Client: The target is a HAD family hydrolase from Synergistaceae: MIKLFAMDVDGTLTDGGIYMDGSGNELKRFDVQDGQGIALLLRSGVKVVFISGRYSAPTQQRGDNLKISRCINGTDDKLRDLRSLTAEWGITAAETAYAGDDTPDIECIKWSGVGFAVANAHPSVIACADYVTDRCGGRGAVRECADRIIRLNSGEDR

The starting minibinder has 64 residues: GLVELPPVERINDDYYEAVLELPNGSEISFDVPADDFEDGEVEFVLVAQDKNGNVYVYDVRVRR

Structure prediction before any mutation:
Amino acid sequence: MIKLFAMDVDGTLTDGGIYMDGSGNELKRFDVQDGQGIALLLRSGVKVVFISGRYSAPTQQRGDNLKISRCINGTDDKLRDLRSLTAEWGITAAETAYAGDDTPDIECIKWSGVGFAVANAHPSVIACADYVTDRCGGRGAVRECADRIIRLNSGEDR
Amino acid sequence: GLVELPPVERINDDYYEAVLELPNGSEISFDVPADDFEDGEVEFVLVAQDKNGNVYVYDVRVRR
């Protein structure tokens, strides 16, 4: 039973684009279906967590709007913080799913009971994941992960 | 609510360029893949931070 779904943001929940105009303005694009997938997980009792190596106010706002369980925004060690959080909540590695797209995600993917790579992830991330999505980051990949977790928890997709 | 952006301009075979205007009058350009459009439109969520730290959320529709 997966009790926690943690995910990278840039390149996983987004397409990796950070749009800036050189005046200090910043824009991020998020997928509507990914948001719905996250809402479905939360409603089913699965905790949802964003883990980003780069602080971003848009990332925080997206998490707040979706009412996710925790936003770890600007970490220098994703696995340390994931393990600290799972320990805080009494959740095991086997009960954790993680989605990522780049090499800083590899340790979290390997540690977690279910590891996802998005379709356009770095080859070394794809090589270590349990599942690779058909859709790219920021284009519905997280919705695919959410749908699979729901099926795994229901016993329909072992 | 839903915001429809100005008509987009095709950059190349793969992308259109869209522009979001912030309340402070700034404009931020971003790319929309051509494959994102269904029946000539696409919807997504934009979250923007202006230079003063204000954060805005837009449910956006783009038409080609």
């Amino acid at each position: 039973m997966i009790k926690l779904f943690a995910m990278d943001v840039d390149g996983t929940l987004t397409d990796g684009g950070i749009y800036m105009d050189g005046s200090g303005n910043e824009l991020k694009r998020f997928d509507v279906q990914d948001g719905q997938g996250i809402a479905l997980l939360l409603r089913s009792g699965v905790k949802v967590v964003f883990i980003s190596g780069r602080y971003s106010a848009p990332t925080q706002q997206r998490g707040d709007n979706l009412k996710i369980s925790r936003c770890i925004n600007g970490t220098d060690d994703k696995l340390r913080d994931l393990r600290s959080l799972t320990a805080e909540w009494g959740i095991t590695a086997a009960e954790t799913a993680y989605a990522g797209d780049d090499t800083p995600d590899i340790e979290c993917i390997k540690w977690s009971g279910v590891g996802f790579a998005v379709a356009n992830a770095h080859p070394s991330v794809i090589a270590c994941a349990d599942y690779v999505t058909d859709r790219c980051g920021g284009r519905g990949a997280v919705r695919e992960c959410a749908d699979r977790i729901i099926r795994l928890n229901s016993g329909e997709d072992r | 609510g839903l915001v429809e952006l100005p008509p987009v301009e095709r950059i190349n075979d793969d992308y259109y360029e869209a522009v979001l205007e912030l309340p402070n009058g700034s404009e931020i350009s971003f790319d929309v893949p051509a494959d994102d459009f269904e029946d000539g439109e696409v919807e997504f969520v934009l979250v923007a931070q202006d230079k003063n730290g204000n954060v805005y959320v837009y449910d956006v529709r783009v038409r080609r």

Where do they meet?

Consultant: The binder's third strand pairs with the target strand running from E26 to F30. Nearby are a target helix carrying A57, P58, Q61, R62 and N65, and loop residues including Y19, N25 and R139. All structures and binding outcomes here are computed rather than measured.

Client: Does Q49Y in the binder improve the fit?

Consultant: No, predicted binding worsens sharply. Binder Q49, on strand 3, pairs its backbone with target E26 and rests against A57 and P58. Tyrosine may crowd that spot, but no reliable pose emerges to check.

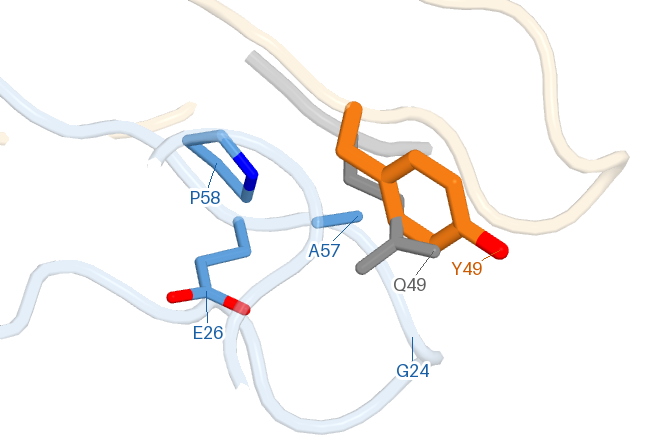
Q49Y near target E26, A57 and P58, with the old side chain gray, the new one orange and target residues blue. These views use one predicted model apiece and draw its polar contacts as dashes; the text follows the consensus of the predictions, so the two can differ.

Client: Is binding worse or better with V47A/Q49Y?

Consultant: Predicted worse than the start. Both backbone pairings survive, but binder A47 loses valine's contact with target Q61. The penalty is milder than for Q49Y alone, so alanine may make room for the ring.

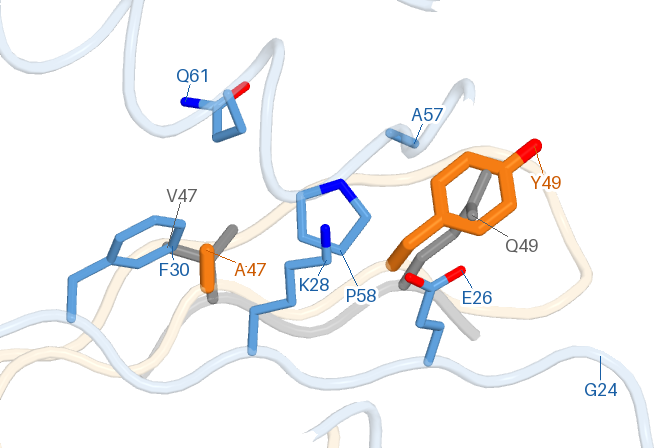
V47A/Q49Y near target F30, A57, P58 and Q61.

Client: Does S29Q/V32T/P33D/V47M improve binding, or is it a liability?

Consultant: It's a serious predicted liability. Binder V47 normally sits against target F30, P58 and Q61, where methionine may be too long. Of the strand 2 positions, only P33 has a firm contact, with target R139. The new pose is uncertain, and blame can't be assigned.

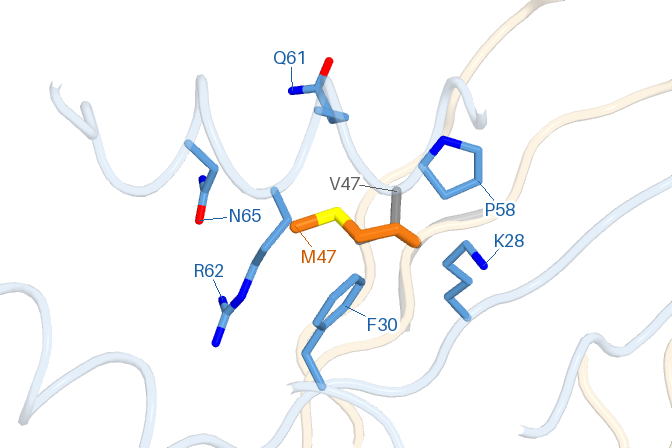
V47M near target F30, P58 and Q61.

Client: Does E27Q/D31S/V47P/V55K cost us anything?

Consultant: Yes, much predicted binding is lost, with no dependable pose. Proline lacks the backbone NH used in strand pairing, so it could disrupt the link to target K28. Binder V55, against target Q61, also becomes a positive residue near target R62. Neither effect is isolated.

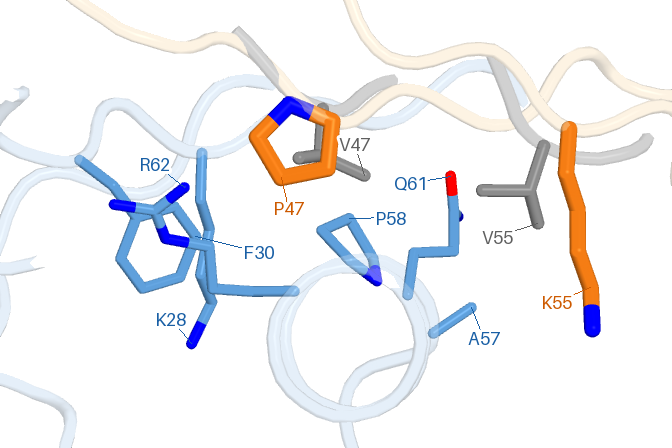
V47P/V55K near target K28, Q61 and R62.

Client: Suppose V57E were present. Would this be a poorer binder?

Consultant: No, a far better one in the prediction. On strand 4, binder V57 only rests against target Q61. Glutamate hydrogen-bonds to target Q61 and N65 and forms a salt bridge with R62. That match to a polar helix face apparently outweighs losing binder P33's contact with target R139. This design becomes the current lead.

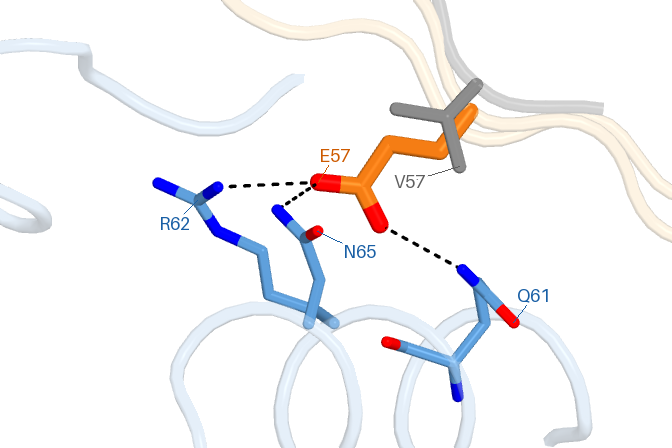
V57E beside target Q61, R62 and N65.

Client: Does P33A/D36G leave the lead's binding unchanged?

Consultant: No, predicted binding falls steeply. Binder P33 only grazes the target now, but loop residue D36 forms salt bridges with target R29 and R139. Glycine removes both, the likely cause, even though binder D35 picks up R139.

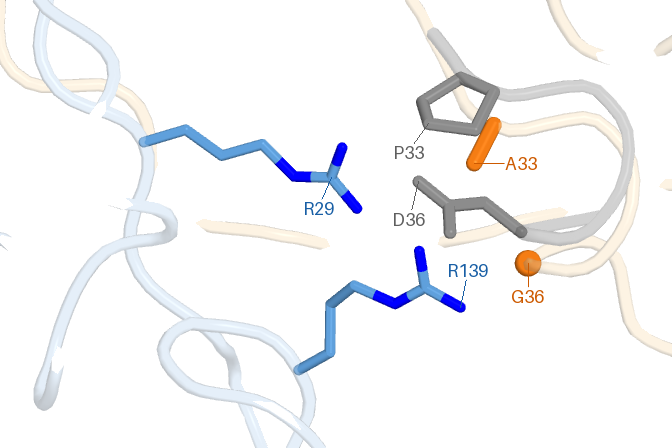
P33A/D36G beside target R29 and R139.

Client: Does I28V/F44M improve complementarity?

Consultant: Yes, modelled binding improves. Binder V28, on strand 2, still meets target N25 and L27, and binder M44, on strand 3, still meets target R29. Slimmer side chains may settle more easily, but the unchanged partners don't explain the gain. Both substitutions join the current lead.

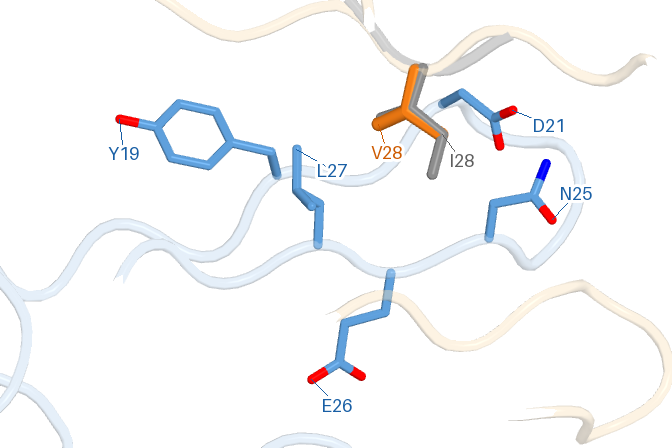
I28V near target Y19, N25 and L27.

Client: Is binding worse or better with V47L?

Consultant: Far worse, as computed. Leucine keeps valine's contacts and also reaches target R62. I infer that it is too long for the space between the target's strand and helix, and it lacks valine's strand-favoring beta branch. Touching more need not mean fitting better.

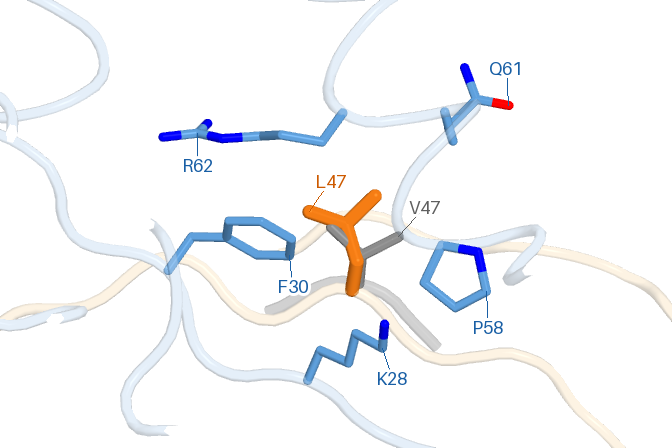
V47L among target F30, P58, Q61 and R62.

Client: Does R10Q/V47T/Q49S/K51A help, or is it a liability?

Consultant: It improves predicted binding and becomes the current lead. Binder T47 keeps valine's shape and contacts, adds a hydrogen bond to the backbone of target P58, and reaches R62. Binder S49 and A51 keep their backbone bonds to target E26 and N25, while binder position 10 has no lasting contact. Threonine's hydroxyl is a plausible contributor, but the credit belongs to the group.

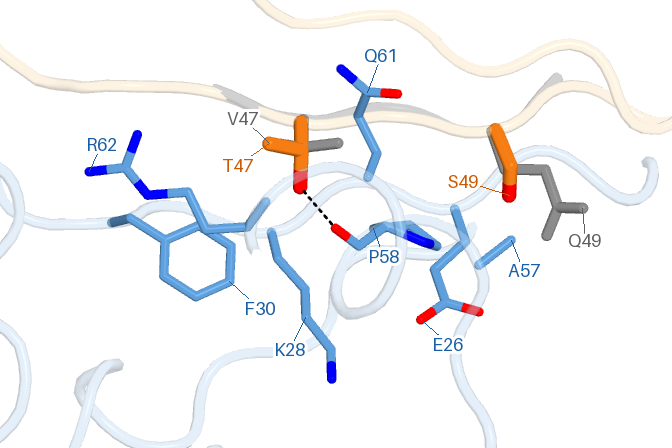
V47T/Q49S near target E26, F30, P58 and R62.

Client: Does D50E cost us anything?

Consultant: Yes, predicted binding is lost. Either acid only brushes target G24 and N25. Binder E57 shifts its packing from target Q61 to R62, but that offers no clear explanation.

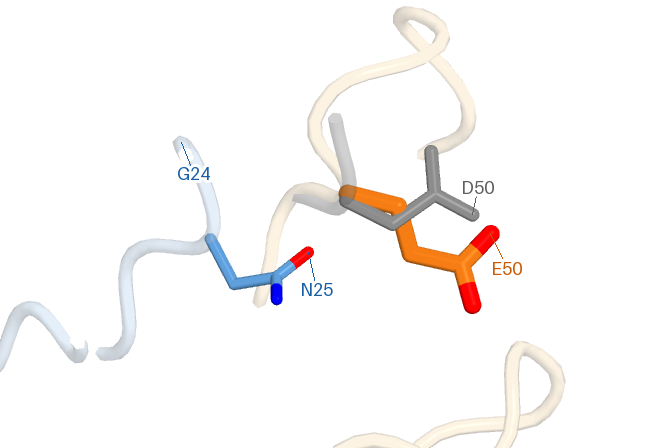
D50E beside target G24 and N25.

Client: Suppose we had N12D/V28I. Would binding be poorer?

Consultant: Yes, far poorer in the prediction. Binder position 12 makes no stable contact either way. Binder V28 now rests on target Y19 and L27, and isoleucine also meets N25 and E26. Crowding is possible, though the added charge could matter too.

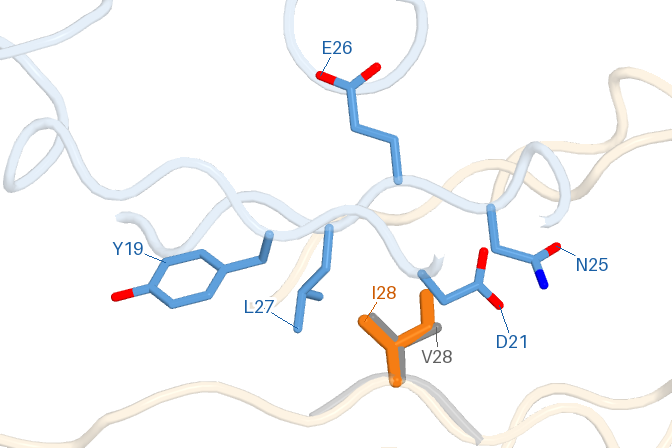
V28I near target Y19, N25, E26 and L27.

Client: Does D31W leave binding unchanged?

Consultant: No, computed binding drops sharply. On strand 2, tryptophan skims target Y19 just as aspartate does, and binder T47 loses contact with target Q61. Those small changes hardly explain so large a loss.

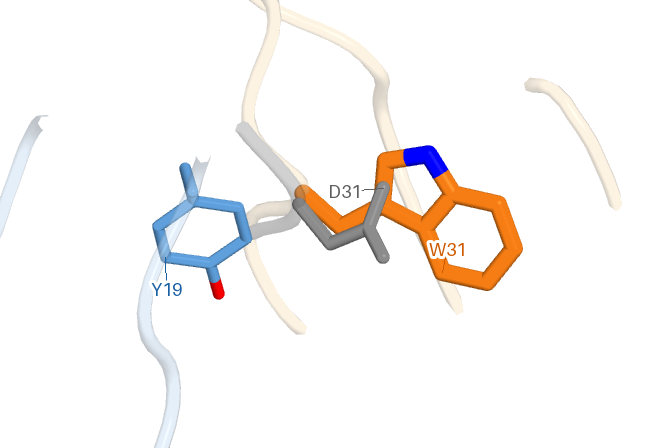
D31W beside target Y19.

Client: Does V28M/E43R/L46Y/E57S improve the fit?

Consultant: No, predicted binding worsens greatly. Binder S57 hydrogen-bonds to target N65 but gives up the R62 salt bridge, a likely cost. The bulkier binder M28 and Y46 touch more of the target, while binder A51 loses its bond to target N25. Binder position 43 stays marginal.

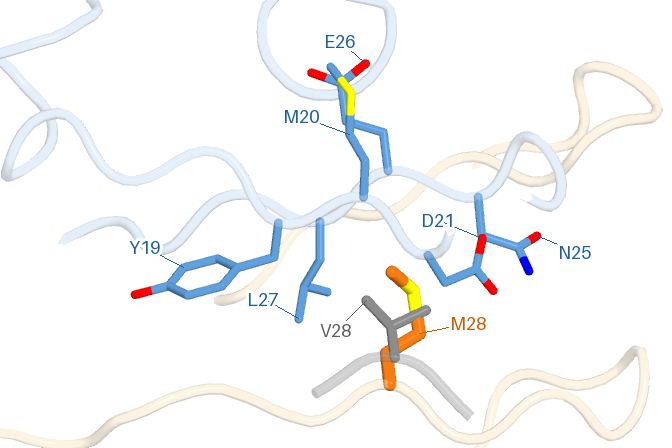
V28M near target M20, D21, N25 and L27.

Client: Is binding worse or better with F30Y/D31Y/A48L/D50N?

Consultant: Predicted far worse, without a trustworthy pose. In the lead, binder F30 and A48 both lie against target L27, and that phenylalanine also meets target Y19. Enlarging them may spoil this hydrophobic patch, though the other substitutions could contribute.

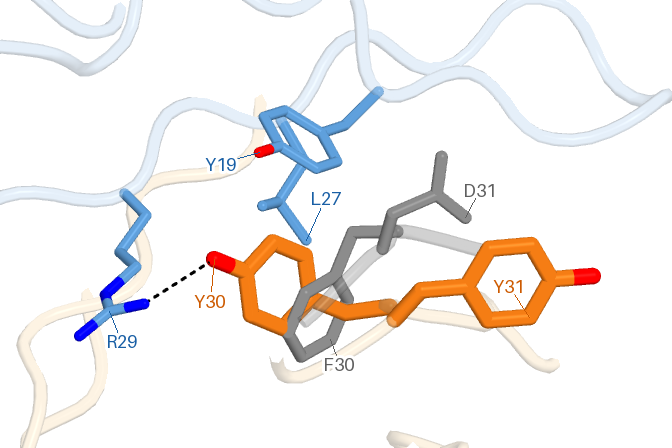
F30Y/D31Y near target Y19, L27 and R29.

Client: Does D36E/V55I improve binding, or is it a liability?

Consultant: It's a large modelled liability. Both residues keep their partners, yet binder T47 loses its hydrogen bond to target P58 and its contact with R62, and binder S49 comes off P58. The extra bulk may nudge strand 3 away from the helix.

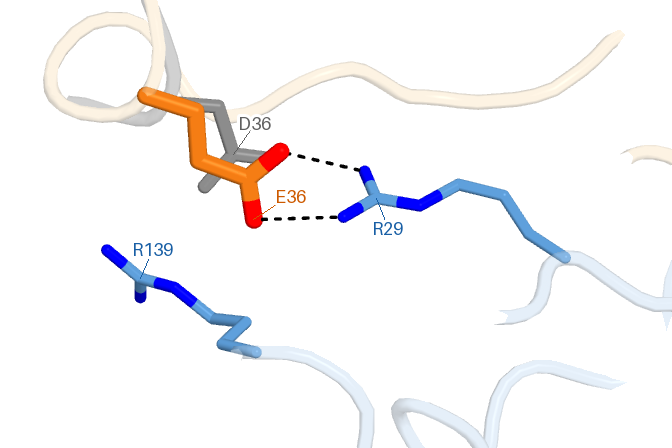
D36E beside target R29 and R139.

Client: Does L22Y/D31I/D36M/V45Y cost us anything?

Consultant: Yes, a great deal of predicted binding. Binder Y22 and Y45 add hydrogen bonds to target E26 and N65, and binder I31 packs against target Y19. However, binder M36 cannot form aspartate's salt bridges, and binder E57 loses its own to target R62. Those losses seem to dominate, despite binder D35 pairing with target R139.

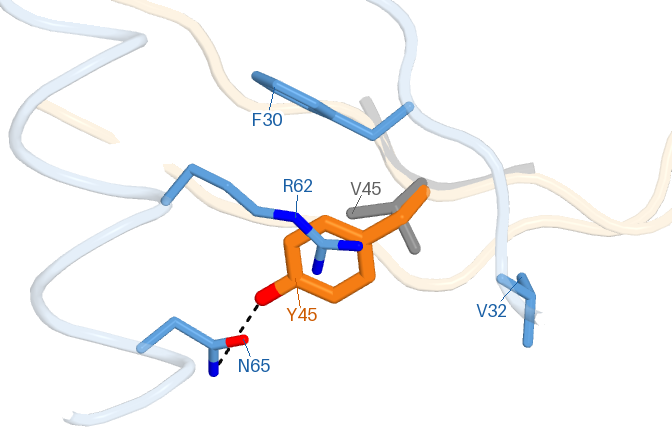
V45Y near target F30, V32, R62 and N65.

Client: Suppose D35S were present. Would the binder be poorer?

Consultant: No, it's predicted to be about as good. Neither residue at this loop position holds a steady contact with the target, which fits a neutral result. The current lead keeps D35.

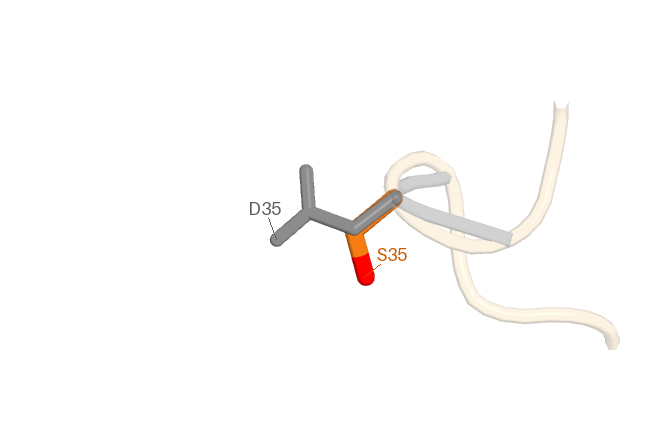
D35S, with no target residue close enough to show.

Client: Does D31Y/L46Y/A48K/V55H leave binding unchanged?

Consultant: No, expected binding goes far down. In the lead, binder L46 and A48 cover target L27, and binder V55 meets target A57 and Q61. Larger, more polar replacements probably fit badly, but there is no reliable pose to confirm it.

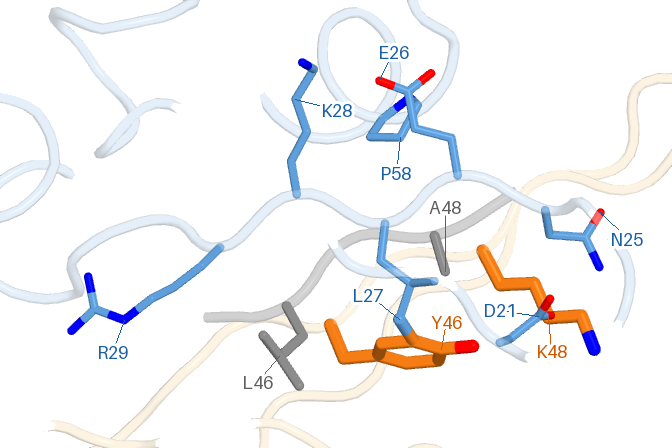
L46Y/A48K near target L27, K28 and R29.

Client: Which design is best overall?

Consultant: The one carrying R10Q/I28V/F44M/V47T/Q49S/K51A/V57E. It has a confidently modelled interface and is predicted to bind far better than the start: GLVELPPVEQINDDYYEAVLELPNGSEVSFDVPADDFEDGEVEMVLTASDANGNVYEYDVRVRR

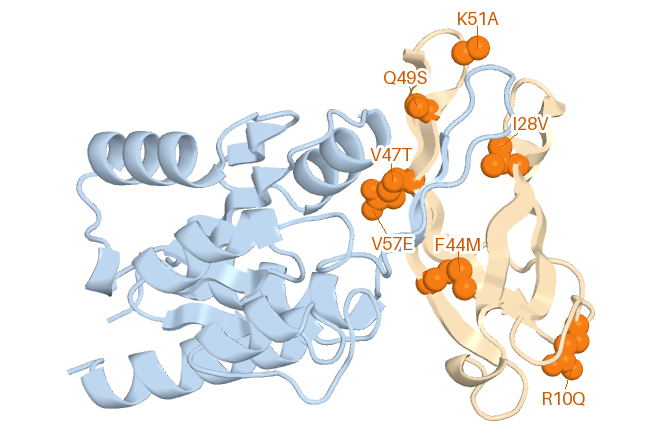
The final complex, with the target pale blue, the binder pale orange and side chains that differ from the start as orange spheres.

Client: What does this target want from a binder?

Consultant: The predictions favor a paired strand, with binder positions 45, 47 and 49 bonding to the backbone of target F30, K28 and E26. Position 47 does best small and beta-branched, with threonine in the best design, and small residues suffice at 49 and 51. Hydrophobic binder residues V28, F30, L46 and A48 cover target L27, and binder M44 lies against target R29.

They also favor acids facing the target's arginines: glutamate at binder 57 for R62, the clearest single gain, and aspartate at binder 36 for R29 and R139. They argue against removing those charges, putting proline in the paired strand, or adding bulk at binder 31, 47, 49 or 50, and probably 28, even where a larger side chain reaches more of the target.